Replacements in a minibinder modelled against a SWIM-type domain-containing protein

A strand leucine, contacted by two binder helices at once, distinguished the site on the target, a SWIM-type domain-containing protein from Actinomycetes. All structures and binding outcomes described here were computed, not measured.

Target sequence: MTTTAVDPAKCRRCHRALTSAKSIATGYGPGCAAKIRGAAKTADLTDFKPAQIAKATELIEQGGILRTRRPNLYTAVSGDGNTTYLVARQACTCPAGIKNRACYHRAALTILAAA

Starting minibinder of 69 residues: SEGRKRALLERFRANTDKVVDGDVDEILRAVKEMRRIIEELKAEGLHDIAESLRRIVIEVERALAQHSG

Backbone model:
Amino acid sequence: MTTTAVDPAKCRRCHRALTSAKSIATGYGPGCAAKIRGAAKTADLTDFKPAQIAKATELIEQGGILRTRRPNLYTAVSGDGNTTYLVARQACTCPAGIKNRACYHRAALTILAAA
Amino acid sequence: SEGRKRALLERFRANTDKVVDGDVDEILRAVKEMRRIIEELKAEGLHDIAESLRRIVIEVERALAQHSG
């Protein structure tokens, strides 16, 4: 017999409860997921290469980028899962960001902010 | 040196955790330490890295100003 006292999964964007396995896995309801996909096409992503935008979309879908209690700051999980980066619109603490280069973490933030 | 660069970056990262989870006083202390680390990076000749990290500190300071009370 398994214990099922699990906190309700909530959409990371609108905070409504999530009930489908797909939505729970991504952390977004279908309406919010659609808005995020649309933002990936319409946001000002001119600083980012197509590969960075694709990786940003994957990071969002995997739940690897989260808003902090600070409205302009996000956290992003590294590819190997062992490191957390602090991300802002114009800066990131990841290896590319400390070299003042565009990174897919900033692309992910830009998409989420436009959604 | 490479070892000092690595140590400075590790110290900076430790302070970013306080920025995410700390109260105002903890964040203010973290910002002071982060700015000290940036000055040490500049003293090591690592100006590009220091400037990149300074942009993070500016965003933290903006967040604090918006939540003053």

That leucine, target L86, met binder T16 from helix 1 and I56 from helix 3. Elsewhere on helix 3, S52, R55 and E59 supplied hydrogen bonds. Each step made replacements in the baseline, meaning the best binder design up to that point.

Step 1. L41A/R55Q/E59D lowered predicted affinity, and the starting design was kept. L41 in helix 2 had made no consistent target contact, whereas R55 and E59 had hydrogen-bonded to target N100 and N72, respectively. Shorter side chains may have fallen short of these partners, but the variant could not be placed reliably and no single replacement could be blamed.

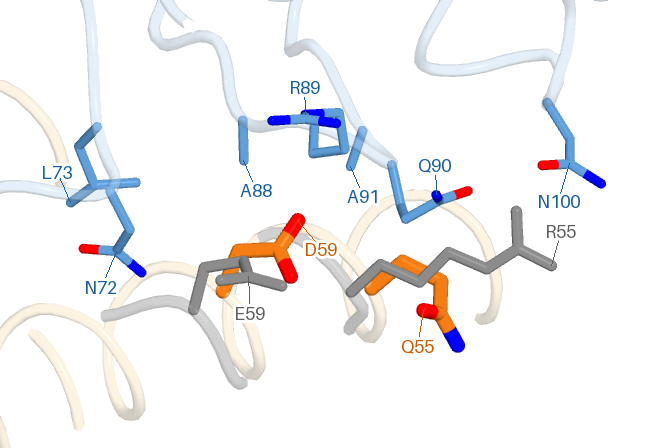
E59D and R55Q overlaid on the earlier pose near target N72, A88 and N100, with old side chains gray, new ones orange and target residues blue. Throughout, dashed lines are the polar contacts of just the one model drawn; the description keeps to bonds found in a majority of the models.

Step 2. E59A was expected to enhance affinity and became the baseline. The alanine gave up the hydrogen bonds to target N72 and only grazed L73 and A88. However, binder I27 gained packing against target R70, and binder A63 against target P71 and L73, suggesting that a closer fit to this loop outweighed the lost bonds.

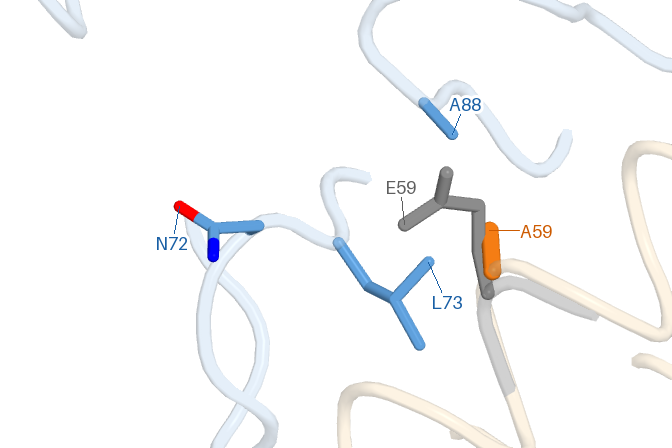
E59A beside target N72, L73 and A88.

Step 3. S52R had a strongly negative predicted effect. The serine had rested against target I98 and hydrogen-bonded to the backbone of I98 and N100. No dependable binding mode emerged with arginine, which was probably too large for a position so near the target main chain.

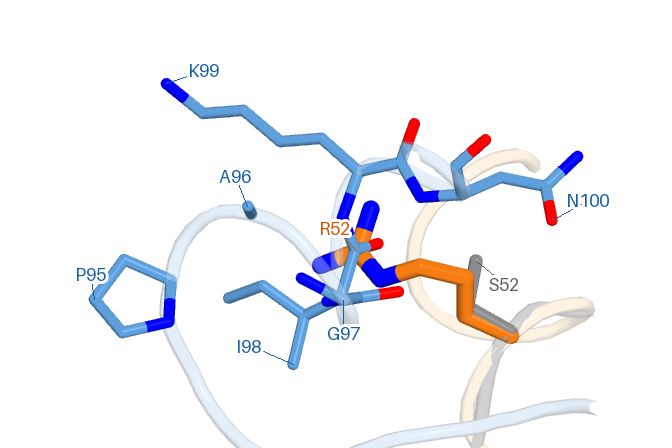
S52R overlaid on the earlier pose near target G97, I98, K99 and N100.

Step 4. The V60Y variant was expected to be a much weaker binder. In helix 3, V60 had made only glancing contact with target L73 and L86. The variant's placement was uncertain, but the gap beside these leucines may have been too small for an aromatic ring.

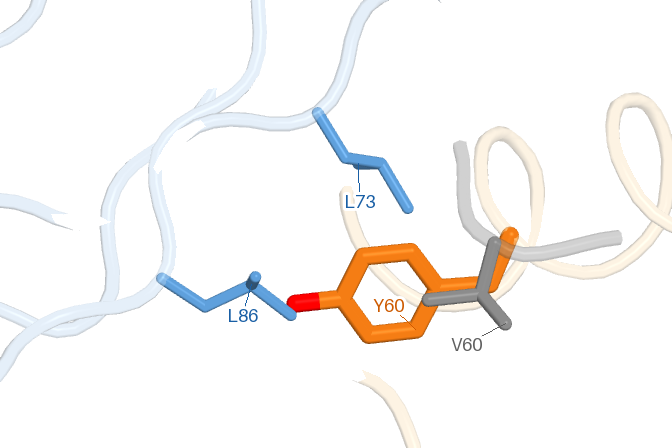
V60Y overlaid on the earlier pose near target L73 and L86.

Step 5. With L9R/T16M/A63I, predicted affinity was far lower. In helix 1, L9 had brushed target I98 and T16 had lain against target L86, while A63 in helix 3 had met target P71 and L73. No reliable complex was obtained. Added charge or bulk at any of these nonpolar contacts could have been responsible.

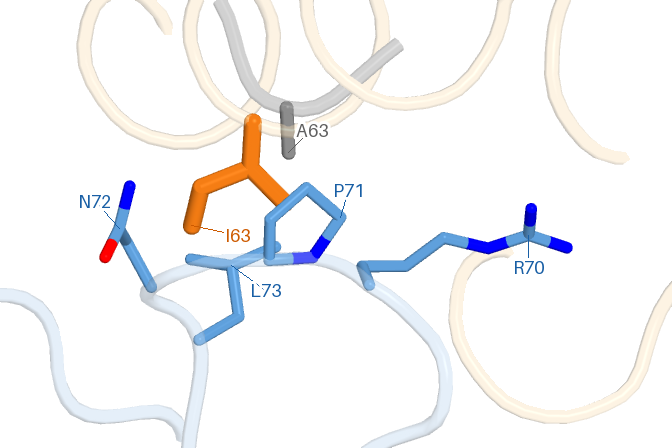
A63I overlaid on the earlier pose near target R70, P71, N72 and L73.

Step 6. V19A/I27P/I56K was expected to reduce affinity sharply. Binder V19 had skimmed target R70, L73 and L86, binder I27 had leaned on target R70, and binder I56 had covered target L86, A91, C92 and T93. The variant found no convincing orientation. Proline may have distorted helix 2, and lysine may have buried a charge, but these effects were not separated.

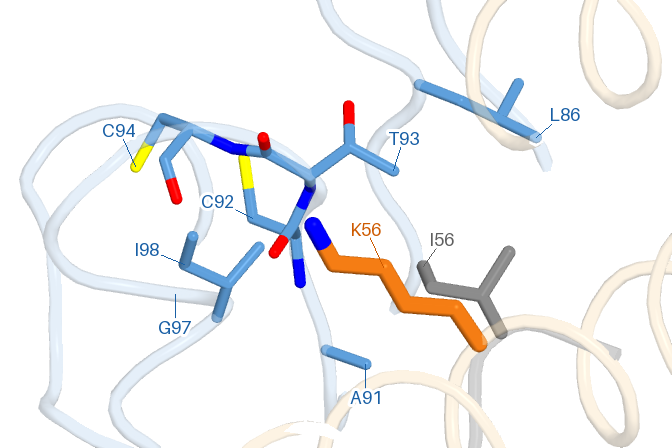
I56K overlaid on the earlier pose near target L86, A91, C92 and T93.

Step 7. For A59M, the predicted effect was large and negative. Alanine had sat at the edge of target L73 and A88, and the contacts of methionine could not be established. Size alone seemed an incomplete explanation, because the similarly long but polar glutamate had fitted here in the starting design.

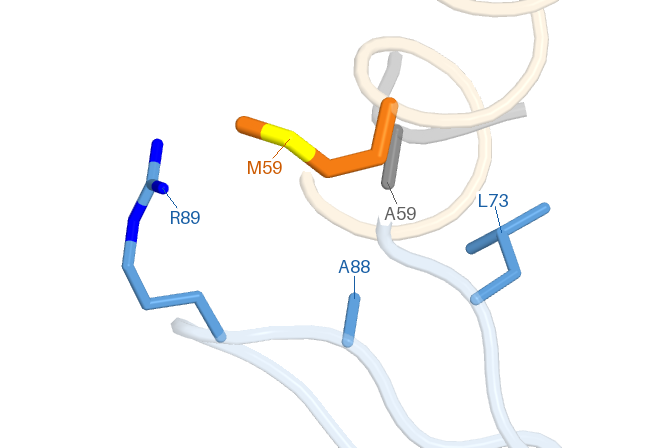
A59M beside target L73, A88 and R89.

Step 8. I56M raised predicted affinity and was carried forward with E59A. Methionine preserved the contacts with target L86, A91, C92 and T93 and extended them to V87 and A88. Binder I49 also came to rest on target I98. The flexible, unbranched chain probably followed this surface more fully than isoleucine could.

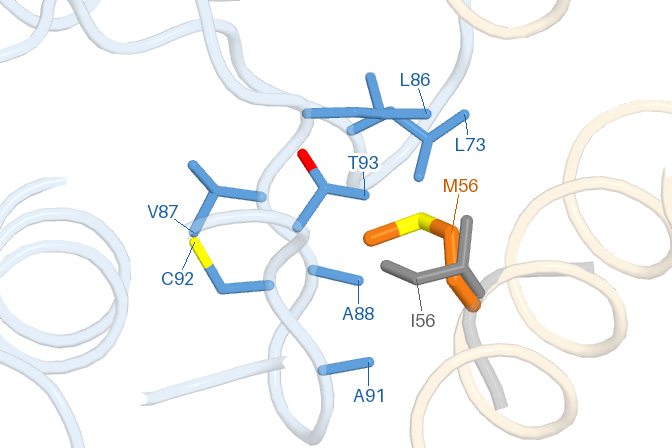
I56M beside target L86, V87, A88, A91, C92 and T93.

Step 9. S52T/V60W/A63I was expected to give a far weaker binder. All of these replacements enlarged helix 3 residues facing the target: S52 at target I98 and N100, V60 near target L73 and L86, and A63 at target P71 and L73. Crowding was plausible, although no trustworthy complex was available to locate it.

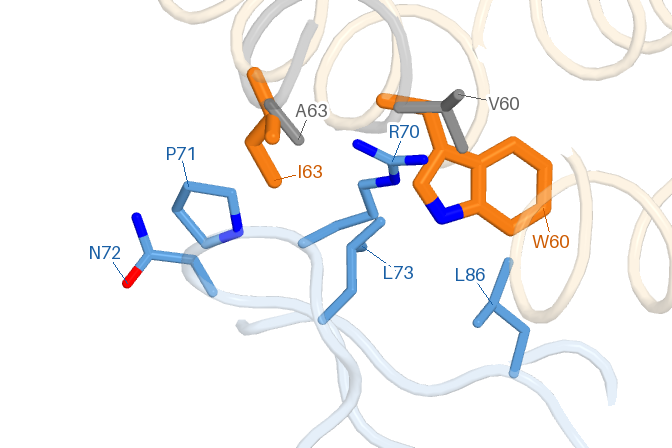
A63I and V60W overlaid on the earlier pose near target P71, L73 and L86.

Step 10. The predicted effect of R13K/D17E/D21W was positive, and all three helix 1 replacements joined the baseline. Where R13 had by then lacked a stable contact, K13 hydrogen-bonded to target T83 and the backbone of T84. Binder E17 just reached target T84, and W21 formed a backbone hydrogen bond with target R69, which D21 had only grazed. Binder L9 and V19 lost packing on target I98 and L86, respectively. The new bonds may have outweighed those losses, but individual contributions remained unresolved.

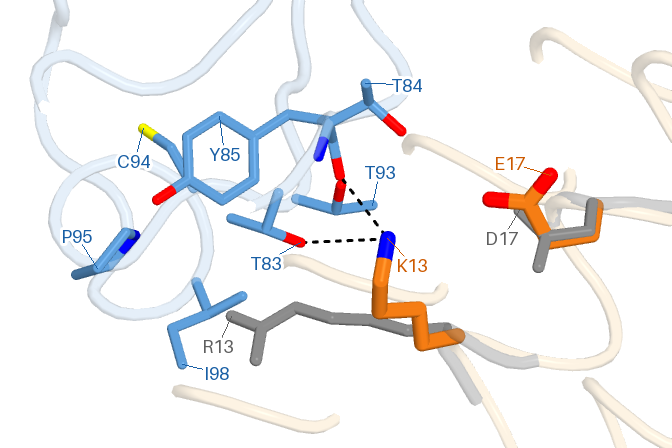
R13K and D17E beside target T83, T84 and Y85.

Step 11. M56V was expected to reduce affinity, so methionine stayed. Of the target patch that M56 had covered between L86 and T93, valine reached only T93. Together with the comparison to isoleucine, this suggested that reach mattered as well as hydrophobicity.

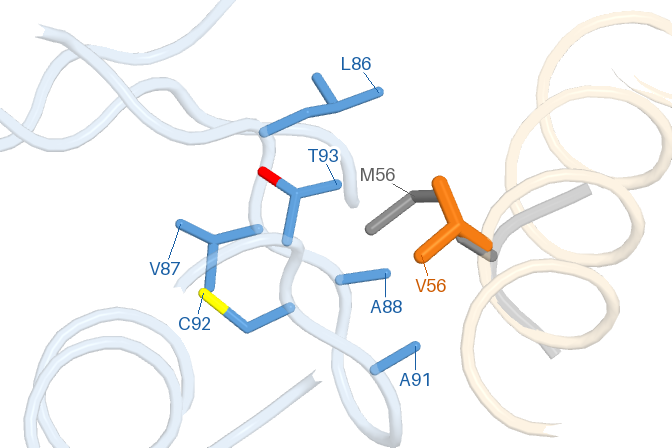
M56V beside target L86, A88, A91 and T93.

Step 12. A59E left predicted affinity about the same, and alanine was retained. The restored glutamate lay against target A88 and hydrogen-bonded to the backbone of Q90, rather than to N72 as before, while binder I27 lost contact with target R70. These changes may have cancelled out, and alanine's earlier advantage apparently depended on the surrounding sequence.

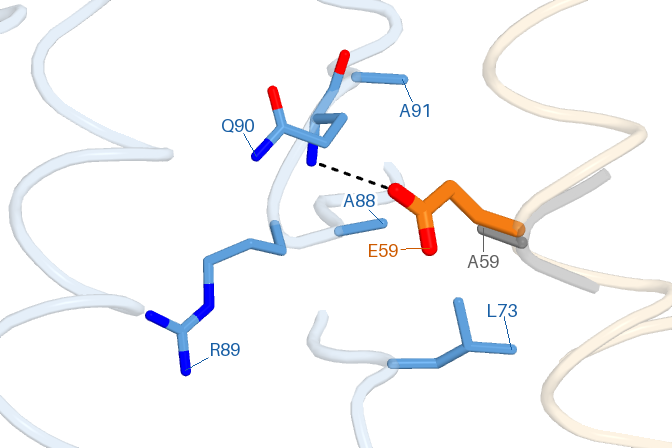
A59E beside target L73, A88 and Q90.

Step 13. The predicted effect of S52G was neutral, and the baseline stood. Glycine lost the serine's hydrogen bonds to the backbone of target G97, I98 and N100, keeping only faint contact. New packing of binder V19 on target L86 and binder L53 on target I98 may have compensated. Small size thus seemed more important here than the hydroxyl.

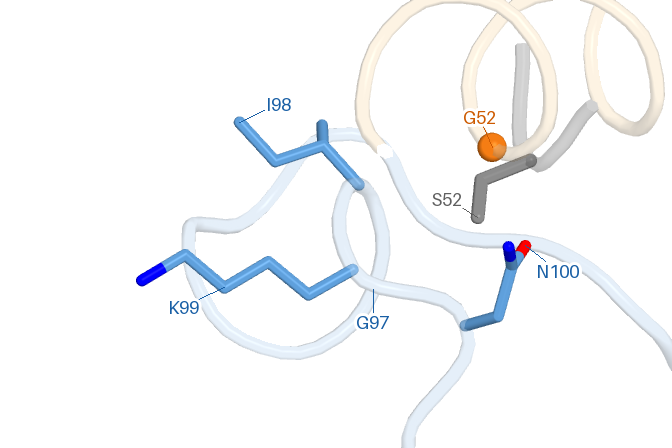
S52G beside target G97, I98, K99 and N100.

Step 14. The R55V variant was expected to bind about as well as the baseline and was not adopted. Arginine had hydrogen-bonded to target N100 and the backbone of Q90, whereas valine nestled against target Q90 and A91. Nonpolar contact appeared able to substitute for the polar bonds.

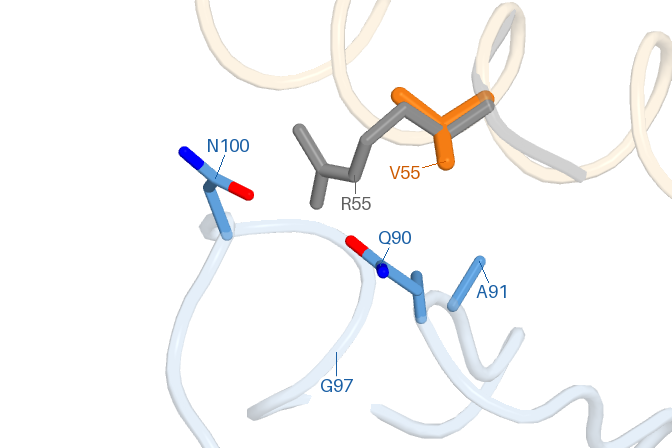
R55V beside target Q90, A91 and N100.

Step 15. A63I on its own gave much lower predicted affinity. Like alanine, isoleucine contacted target P71 and L73, but binder V20, I27 and Q66 lost their packing on target T75, R70 and P71, respectively. Binder V19 and V20 gained backbone hydrogen bonds to target R70. The bulkier residue probably shifted the binder on the target, and it may also have contributed in steps 5 and 9.

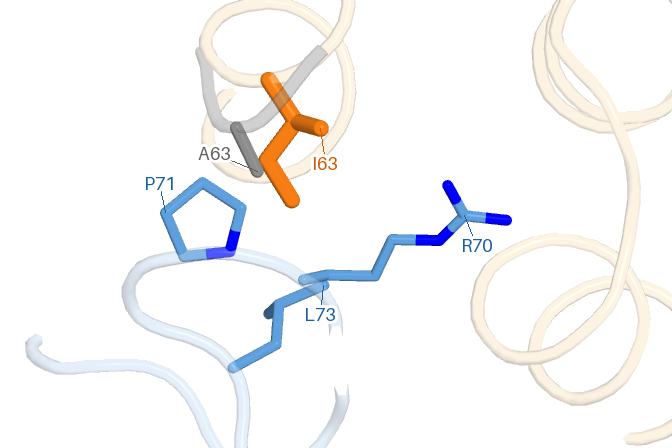
A63I beside target R70, P71 and L73.

Step 16. V20Y was expected to reduce affinity greatly. In helix 1, valine had sat against target T68 and T75. Tyrosine kept T75 but left T68, reaching target T84 and L86 and hydrogen-bonding to T84. These contacts did not readily explain so large a loss, though the ring may have fitted poorly where valine had been.

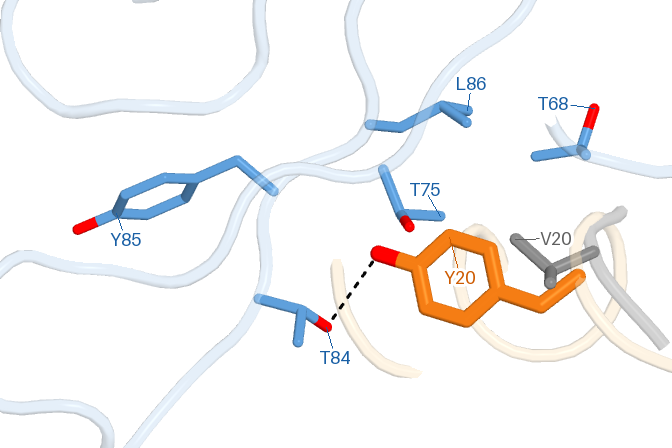
V20Y beside target T68, T75, T84 and L86.

The best design overall was that of step 10, which carried R13K/D17E/D21W/I56M/E59A. Its interface was modelled with confidence, and it was expected to be a much stronger binder than the starting design.

Final sequence: SEGRKRALLERFKANTEKVVWGDVDEILRAVKEMRRIIEELKAEGLHDIAESLRRMVIAVERALAQHSG

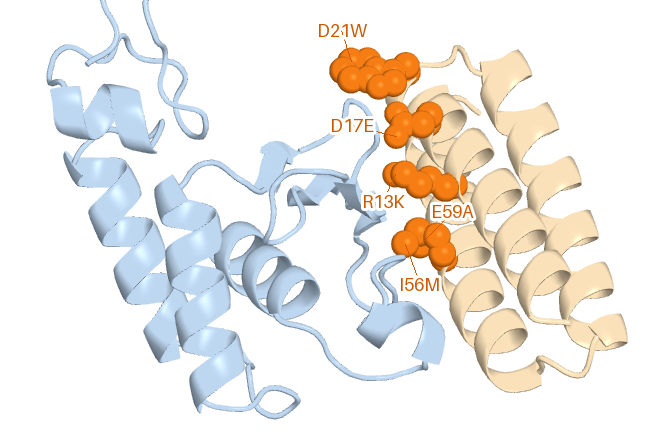
The final complex, with the target pale blue, the binder pale orange and side chains that differ from the start as orange spheres.

The predictions favored a long, flexible, nonpolar side chain at binder position 56, where methionine spanned target L86 to A88 and A91 to T93. Around it, they favored compact residues on helix 3: serine or glycine at 52 against the target backbone near I98, valine at 60, and alanine at 63 against target P71 and L73. Position 55 accepted arginine or valine. Position 59 accepted alanine or, in the final background, glutamate.

Outside helix 3, the favored interface placed binder T16 on target L86, binder V20 on target T68 and T75, and binder I27 on target R70. Binder K13, E17 and W21 were beneficial as a group, with hydrogen bonds to target T83, T84 and R69. The clearest choices to avoid, according to the predictions, were shortening position 56 to valine and introducing arginine at 52, methionine at 59, isoleucine at 63, or tyrosine at 20 or 60.